# An antibody Fv against a cyanobacterial HTH-containing protein

The target, an HTH-containing protein from Cyanophyceae: MMKTSKPQQTQATVLKQIRETLSLTQFEFAAKTGISLSTIQRAESGQREPNLSYEQWKKFTSIARQAGFDPEKLPDRLSEKVAI

The starting Fv, numbered sequentially along each chain: VH: EVQLVQSGAEVKKPGSSVKVSCKASGGTISNYAINWVRQAPGQGLEWMGGILPIYGRINYAQKFQGRVTITADESTSTAYMELSSLRSEDTAVYFCARGESSSPSEFDIWGQGTMVTVSS VL: QSVLTQPPSASGTPGLRVTISCSGSSSNIGLAIVNWYQHLPGTAPKLLIHSNNKRPSGVPDRFSGSKSGTSASLAISGLQSEDEADYYCAALDINSPGVVFGGGTKLTVL

In silico complex, binder last:
């Protein structure tokens, strides 16, 4: 039996917010970070927390900083939805 | 060293458009995010939008989406901001400001400002 | 209607310390770098503090920035008459989206 989930309440994941602030497609973001497209898609939908290498984390945090995010204040999980 | 020099003051009628230029001297704009910030009389600073240098992508403040166009000409090291459908509320000093590619929202160099007056 | 709330004015005595607050939310200061600008009307704004608490070259060390939670603070020690200016905090806000400035604080010295 499939449970009905609570309607998604307009929140976006941290990863999606960073990518959209840079006006990048998921494909372009994958190229810049070295994170696979499927990993980005699952993380942005909130399905799964990505398991990033050290190099992927460094590239990701550099890009987050370029978008204006404070890397030290990002939520502990990239697939976490950001509540307003 | 690097300076941002803006075009001169303008007086415009409601419903018209204004295009303000911002020329970088002593450098280029290709490695920098050029942003536009305005200040209406008696008001604070308001961000309008900017060009991300890495991809040439433009982010606009939602308030100005559809009325503002930000462009750049790398061959002349000049950025432009055009605001259309002008209203009296658009009377302001318009600044361009530089953000570096690693920190695009840290505006370390500013133009001198361009006064735009919208009156009938 | 500023997303970042600053007191509209502040005052301080020469030689003493003043602080200027900047109150935001989880959609901006809670996730984003905070910058501060000094603005003398009739001139261009000047970057005073970047990356929450870093001073650009040429900014005296009596200026300092900090942030905690969803709030930031600019402190000016050894206050001087030339510090009389408008001061603005700024940060990314994911709901706007884009850069937002505080409403500004007019600092009067004396």
């Amino acid at each position: 039996m499939m449970k009905t989930s609570k309607p998604q309440q307009t929140q976006a994941t941290v990863l999606k917010q960073i990518r959209e602030t840079l006006s990048l497609t998921q494909f372009e973001f994958a190229a810049k970070t070295g994170i696979s497209l499927s990993t980005i898609q699952r993380a942005e939908s909130g399905q799964r927390e990505p398991n990033l290498s050290y190099e992927q984390w460094k590239k990701f945090t550099s890009i987050a900083r370029q978008a204006g995010f404070d890397p030290e204040k990002l939520p502990d999980r990239l697939s976490e939805k950001v509540a307003i | 060293e690097v300076q941002l020099v803006q075009s001169g003051a303008e007086v415009k009628k409601p419903g018209s458009s204004v295009k303000v230029s911002c020329k970088a001297s002593g450098g280029t704009i290709s490695n920098y995010a050029i942003n536009w910030v305005r200040q209406a009389p008696g008001q604070g600073l308001e961000w309008m939008g900017g060009i991300l240098p890495i991809y040439g992508r433009i982010n606009y403040a939602q308030k100005f989406q559809g009325r503002v166009t930000i462009t750049a000409d790398e061959s002349t090291s000049t950025a432009y901001m055009e605001l259309s459908s002008l209203r009296s509320e658009d009377t302001a000093v318009y600044f361009c400001a530089r953000g570096e590619s690693s920190s695009p929202s840290e505006f370390d160099i500013w133009g001198q400002g361009t006064m735009v007056t919208v009156s009938s | 209607q500023s997303v970042l709330t600053q007191p509209p004015s502040a005052s301080g005595t020469p030689g003493l310390r003043v602080t200027i607050s900047c109150s935001g939310s989880s959609s901006n200061i809670g996730l984003a770098i905070v910058n501060w600008y000094q603005h003398l009307p009739g001139t261009a704004p000047k970057l005073l503090i970047h990356s929450n608490n870093k001073r650009p070259s040429g900014v005296p060390d009596r200026f300092s920035g900090s942030k905690s939670g969803t709030s930031a603070s600019l402190a000016i020690s050894g206050l001087q008459s030339e510090d009389e200016a408008d001061y603005y905090c700024a940060a990314l806000d994911i709901n706007s989206p884009g850069v937002v400035f505080g409403g500004g604080t007019k600092l009067t010295v004396l």

All structures here are computer models of binder and target together, so every binding outcome is a prediction rather than a measurement.

## Loops facing target R65 to D70

Step 1. What does light-chain L92W do to the template, the best design so far?

Prediction: Affinity decreases. In CDR-L3, L92 rests against target T21, G68 and F69, whereas tryptophan keeps only T21. Heavy-chain R57 and N59 also lose their hydrogen bonds to target S23, and R57 its salt bridge to target E28. Despite some new packing elsewhere, the bulky ring appears to unsettle the fit.

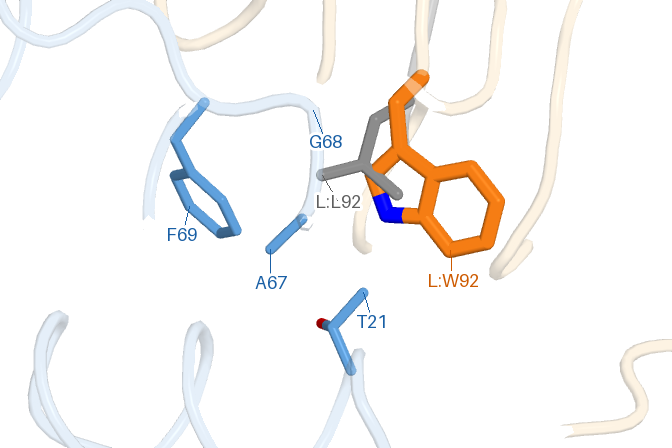
Light-chain L92W with target T21, A67, G68 and F69, showing the old side chain in gray, the new in orange and target residues in blue. In every panel, a dashed line is a polar contact in that particular model; the text goes by what most predictions agree on, which may be fewer bonds.

Step 2. How does heavy-chain S102G fare?

Prediction: A large loss. This CDR-H3 serine only grazes target R65 and Q66, yet with glycine the complex cannot be modelled reliably. Such light contact does not explain the result, though glycine may make the loop too flexible.

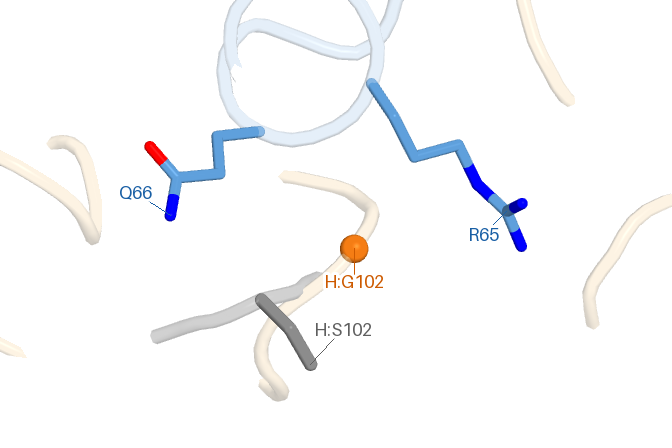
Heavy-chain S102G, laid onto the template's pose, with target R65 and Q66.

Step 3. What follows from light-chain I33P?

Prediction: The calculation strongly disfavors it and finds no dependable binding arrangement. In CDR-L1, I33 lies against target R65, F69 and D70 and shares a backbone hydrogen bond with target G68. Proline lacks an amide hydrogen and constrains the backbone, so it probably disrupts this pairing.

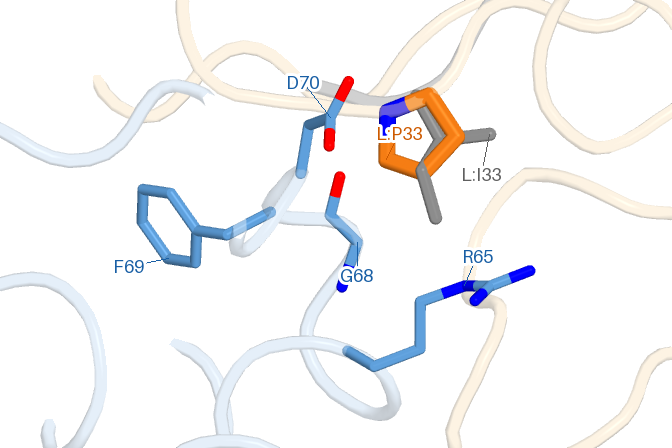
Light-chain I33P, laid onto the template's pose, with target R65, G68, F69 and D70.

## Around target K32, D70 and A83

Step 4. What is the effect of heavy-chain Y55R + light-chain L31V?

Prediction: Affinity decreases sharply, and the pose becomes uncertain. In the template, Y55 of CDR-H2 leans on target L24 and K32, while L31 of CDR-L1 touches target F69 and bonds to target D70 through the backbone. Arginine could repel K32, and valine has less reach than leucine, but their effects cannot be separated.

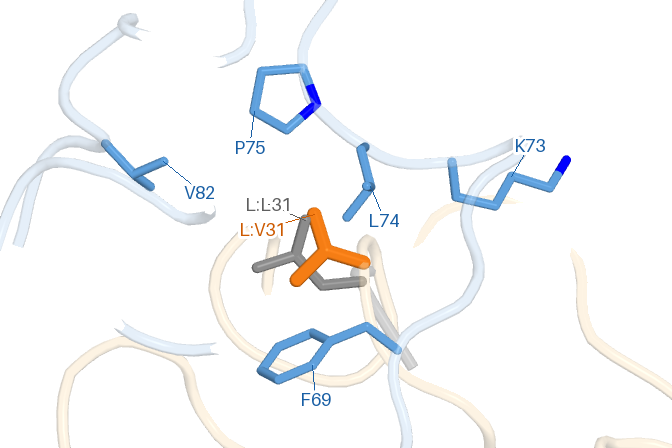
Light-chain L31V with target F69, K73, L74, P75 and V82.

Step 5. Does light-chain N52D help or hurt?

Prediction: It is expected to hurt. N52 in CDR-L2 hydrogen-bonds to target D70, and aspartate replaces that bond with neighboring negative charges. Although other contacts form, light-chain I33 slips off target F69 and D70, and light-chain K67 off target K73. Repulsion is the likely cause.

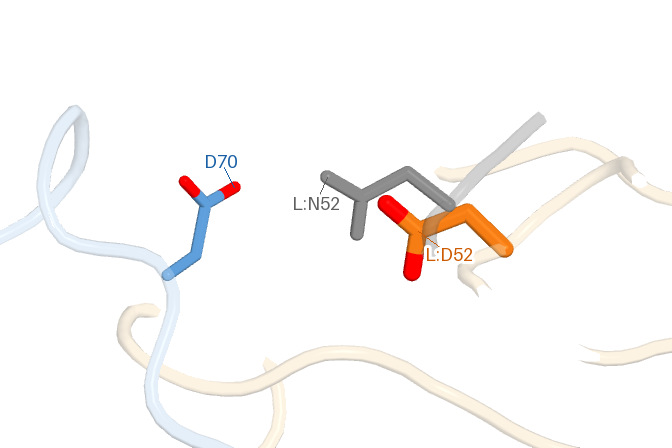
Light-chain N52D with target D70.

Step 6. What does light-chain S26W do?

Prediction: Affinity is essentially unchanged, so the template stays. This CDR-L1 serine merely brushes target A83, and tryptophan finds no lasting partner, presumably because it sits at the rim.

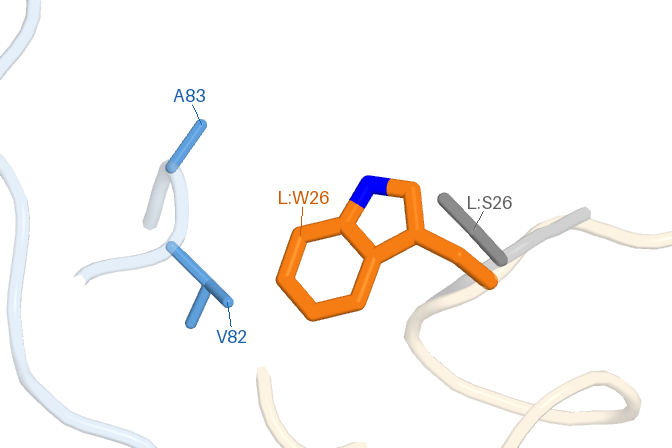
Light-chain S26W with target V82 and A83.

Step 7. How does heavy-chain I54L + S102D compare?

Prediction: The pair is computed to be unfavorable. I54 in CDR-H2 skims target K32 and Q66, and leucine skims only K32. Aspartate at 102 stays as loosely associated with target R65 and Q66 as serine, forming no salt bridge. These small differences neither explain the loss nor single out a cause.

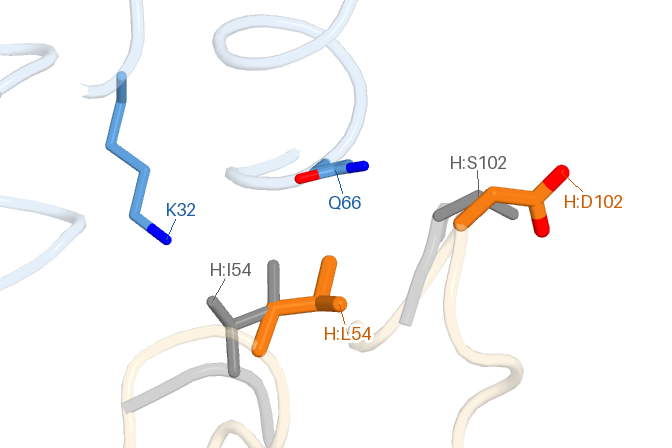
Heavy-chain I54L + S102D with target K32 and Q66.

## The target L22 patch and the rim

Step 8. What happens with heavy-chain L52P?

Prediction: Neither gain nor loss, and the change is not kept. L52 in CDR-H2 sits against target L22, while proline makes no consistent contact. That particular hydrophobic contact seems dispensable.

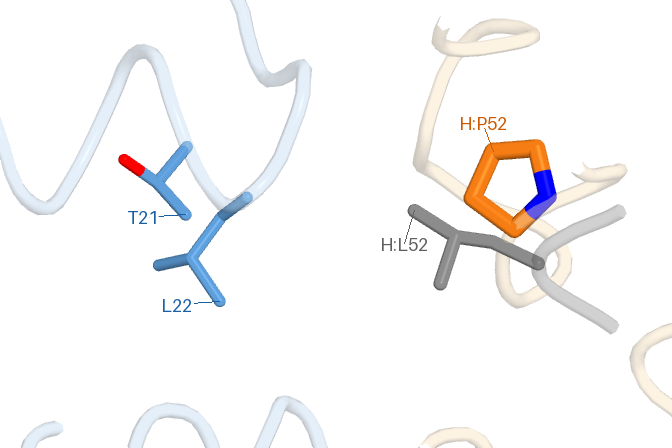
Heavy-chain L52P with target T21 and L22.

Step 9. How does light-chain S26I fare?

Prediction: The calculation is indifferent, leaving the template in place. Like tryptophan, isoleucine gives up the faint touch on target A83 without gaining a steady contact.

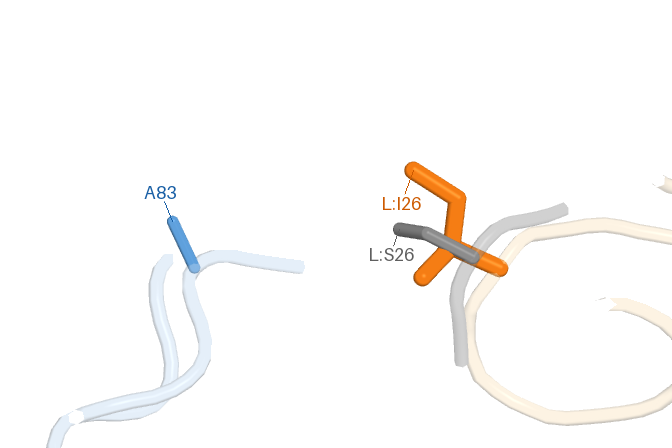
Light-chain S26I with target A83.

Step 10. What is the effect of heavy-chain L52D?

Prediction: Affinity decreases greatly, with no trustworthy pose. Since proline is tolerated, losing leucine's contact with target L22 cannot be the whole reason. More likely, a charged group is costly to bury in this nonpolar neighborhood.

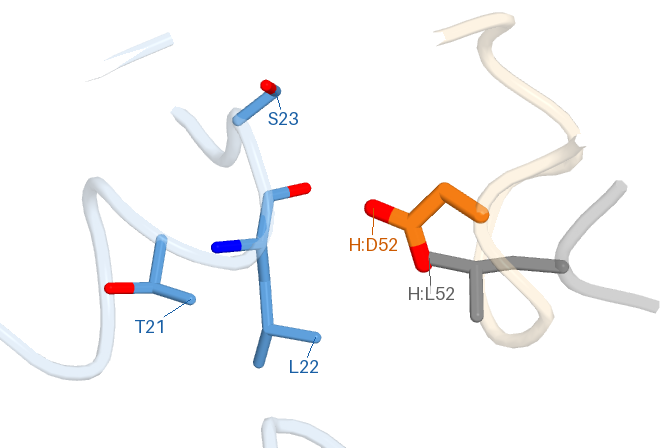
Heavy-chain L52D with target T21, L22 and S23.

Step 11. What does heavy-chain P104I do?

Prediction: Affinity increases, and this design becomes the template. In CDR-H3, P104 lies against target Q66. Isoleucine instead meets target L22 and A67 and forms a backbone hydrogen bond with Q66. Replacing proline frees an amide hydrogen and extends a nonpolar side chain, both plausible sources of the gain.

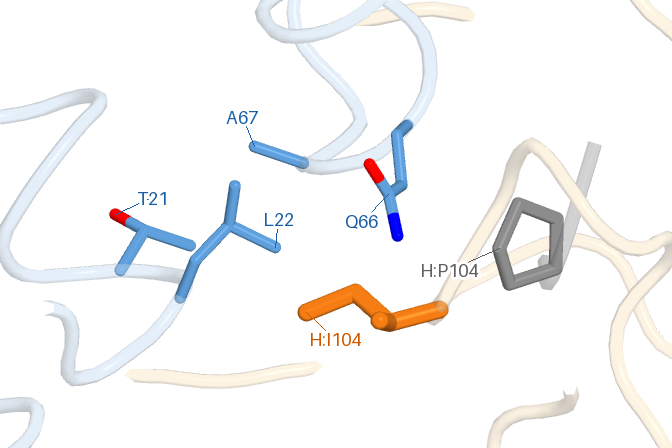
Heavy-chain P104I with target T21, L22, Q66 and A67.

Step 12. How does heavy-chain I58S compare?

Prediction: About level with the template, so it is set aside. I58 in CDR-H2 has only glancing contact with target T4 and S23, and serine has none that persists. Other contacts shift, with heavy-chain Y55 gaining a hydrogen bond to target K32 and heavy-chain I104 leaving target A67, to no net effect.

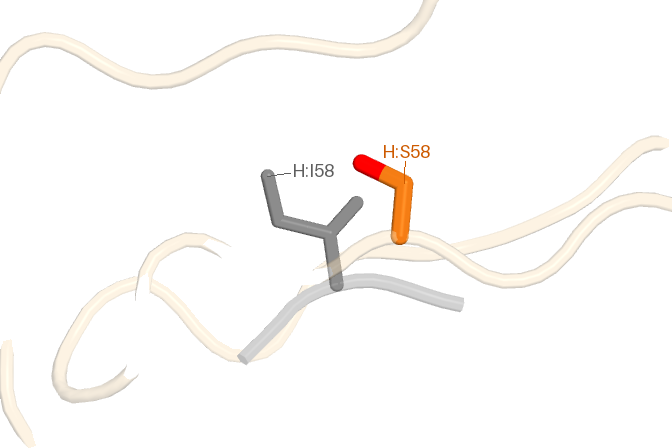
Heavy-chain I58S, with no target residue close enough to draw.

## Along CDR-H3, CDR-L3 and CDR-H2

Step 13. Does heavy-chain S102Q help or hurt?

Prediction: It is expected to do neither, and serine stays. Where serine grazes target Q66, glutamine reaches target K32 with a hydrogen bond, while light-chain N95 loses contact with target I84. An exposed hydrogen bond competes with water and may add little. Given the glycine result, this position may mainly support the loop's shape.

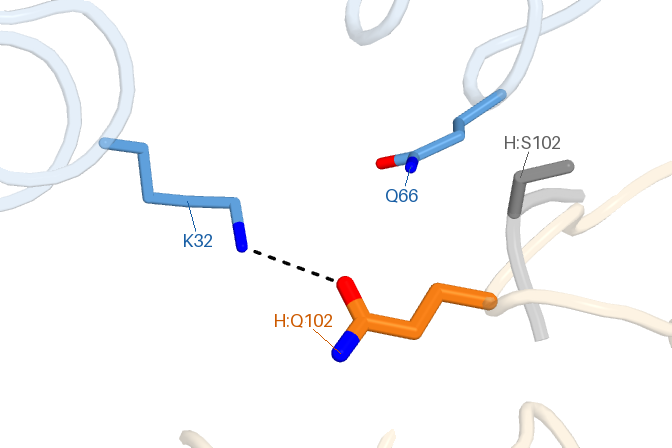
Heavy-chain S102Q with target K32 and Q66, the old binder laid onto the new pose.

Step 14. What follows from light-chain S96T?

Prediction: No appreciable difference, and the template stands. Neither residue at this CDR-L3 position engages the target steadily, so the extra methyl group apparently has nothing to meet.

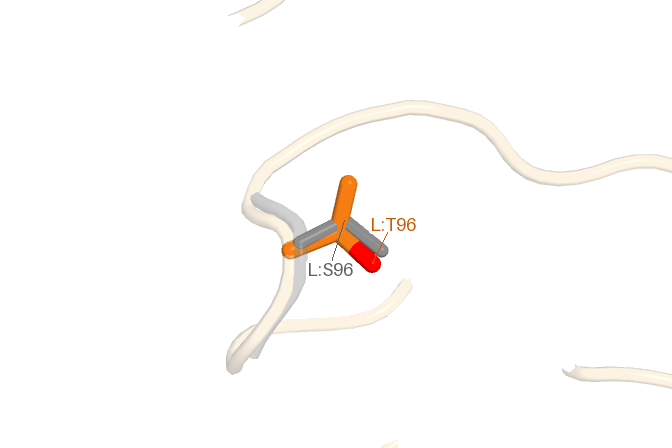
Light-chain S96T, with no target residue near enough to show.

Step 15. How does heavy-chain Y55K + light-chain N52E fare?

Prediction: The pair is computed to be highly unfavorable, and no reliable complex emerges. Lysine replaces the ring lying against target L24 and K32, and glutamate replaces the hydrogen-bond partner of target D70. Each could bring like charges together, echoing steps 4 and 5, but neither is tested alone.

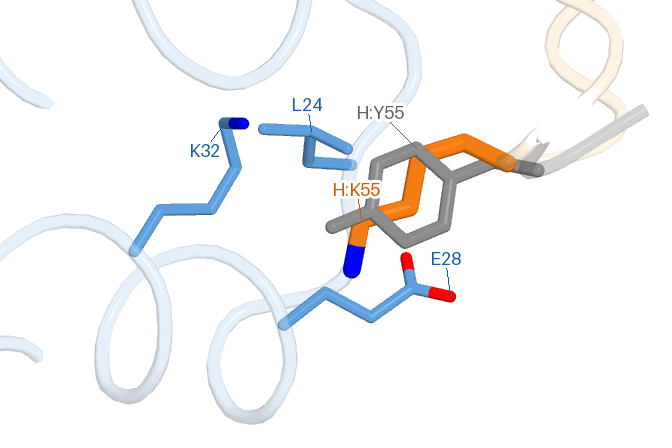
Heavy-chain Y55K, laid onto the template's pose, with target L24, E28 and K32.

Step 16. What does heavy-chain N59L do?

Prediction: Affinity holds roughly steady, so asparagine remains. N59 in CDR-H2 touches target S5 and hydrogen-bonds to target S23 and the backbone of target T21. Leucine only skims target T21, L22 and S23. New contacts, including heavy-chain Y55 with target I63 and a backbone bond from heavy-chain S101 to target Q66, may compensate.

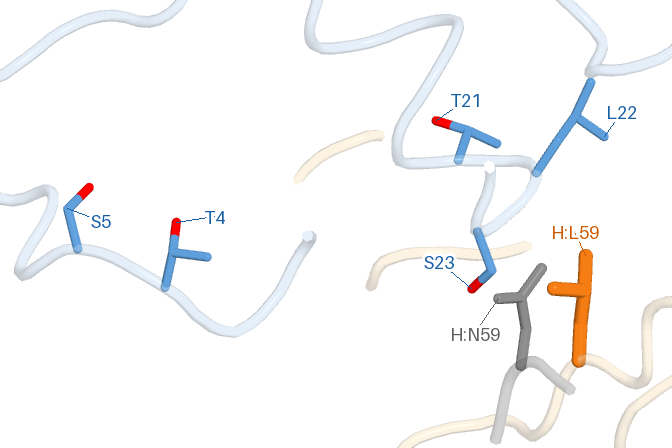
Heavy-chain N59L with target T4, S5, T21, L22 and S23.

## The light chain at target E20, G68 and F69

Step 17. What is the effect of light-chain I33L + P97R?

Prediction: The calculation favors the pair, and both changes enter the template. L33 preserves isoleucine's contacts with target R65, F69 and D70 and its backbone bond to target G68. In CDR-L3, arginine trades proline's contact with target P7 for packing and a salt bridge with target E20. Heavy-chain Y55 and S102 also engage target Q66. The salt bridge is a plausible contributor, but neither change is isolated.

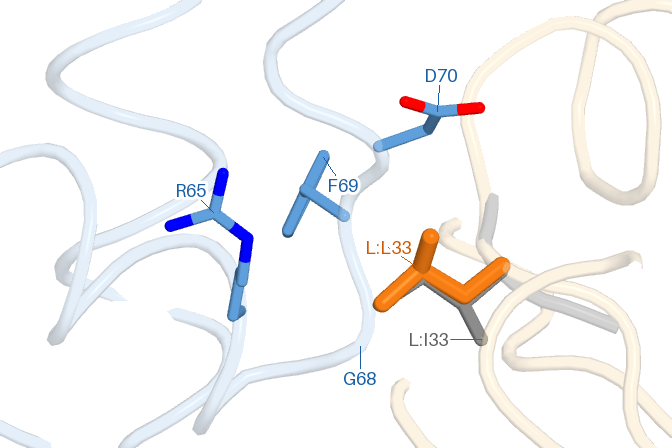
Light-chain I33L with target R65, G68, F69 and D70.

Step 18. How does light-chain A32M compare?

Prediction: A gain, and the change is kept. In CDR-L1, alanine hardly reaches target G68, F69 and D70, whereas methionine settles against G68 and F69. Light-chain L31 gains contact with target V82, while light-chain L92 lets go of target T21, G68 and F69. The flexible, nonpolar methionine seems to take over part of that surface and cover it better.

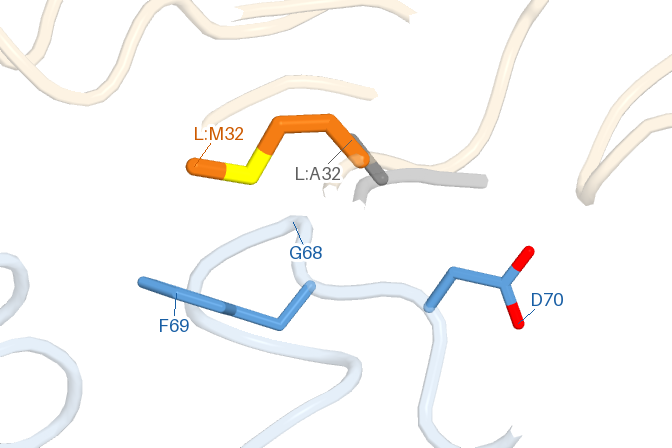
Light-chain A32M with target G68, F69 and D70.

## The whole interface

The best design carries heavy-chain P104I and light-chain A32M + I33L + P97R. Its modelled interface is confident, and its predicted binding is far better than that of the starting Fv.

Its sequence: VH: EVQLVQSGAEVKKPGSSVKVSCKASGGTISNYAINWVRQAPGQGLEWMGGILPIYGRINYAQKFQGRVTITADESTSTAYMELSSLRSEDTAVYFCARGESSSISEFDIWGQGTMVTVSS VL: QSVLTQPPSASGTPGLRVTISCSGSSSNIGLMLVNWYQHLPGTAPKLLIHSNNKRPSGVPDRFSGSKSGTSASLAISGLQSEDEADYYCAALDINSRGVVFGGGTKLTVL

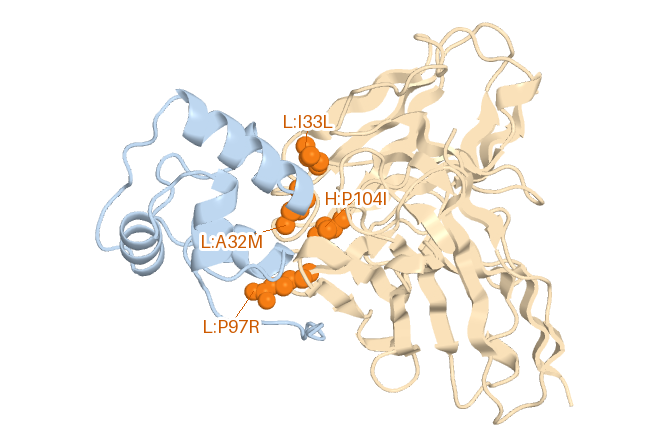
The final complex, with the target in pale blue, the binder in pale orange and side chains that differ from the start as orange spheres.

Against the target's R65 to D70 stretch, the predictions favor nonpolar side chains at light-chain 31 to 33, including methionine at 32, with backbone hydrogen bonds to G68 and D70 intact. Target D70 suits a neutral donor at light-chain 52 and a positive partner, the framework residue light-chain K67. Light-chain I94 covers target Q17, F69 and I84, and arginine at light-chain 97 complements target E20, though it is tested only in combination.

On the heavy chain, the predictions favor isoleucine at 104, against target L22 and A67, and keeping tyrosine at 55, against target L22, L24 and K32. Heavy-chain R57 bonds to the backbone of target T21. The backbones of heavy-chain G56 and I58 pair with the target's N-terminal segment in the final model, although serine at 58 is tolerated on an earlier template.

The calculations disfavor proline at light-chain 33, tryptophan at light-chain 92, aspartate at position 52 of either chain and glycine at heavy-chain 102. Positive charge at heavy-chain 55 is also suspect, on evidence from paired changes only. The changes tried at light-chain 26 and 96 and heavy-chain 59 make little predicted difference.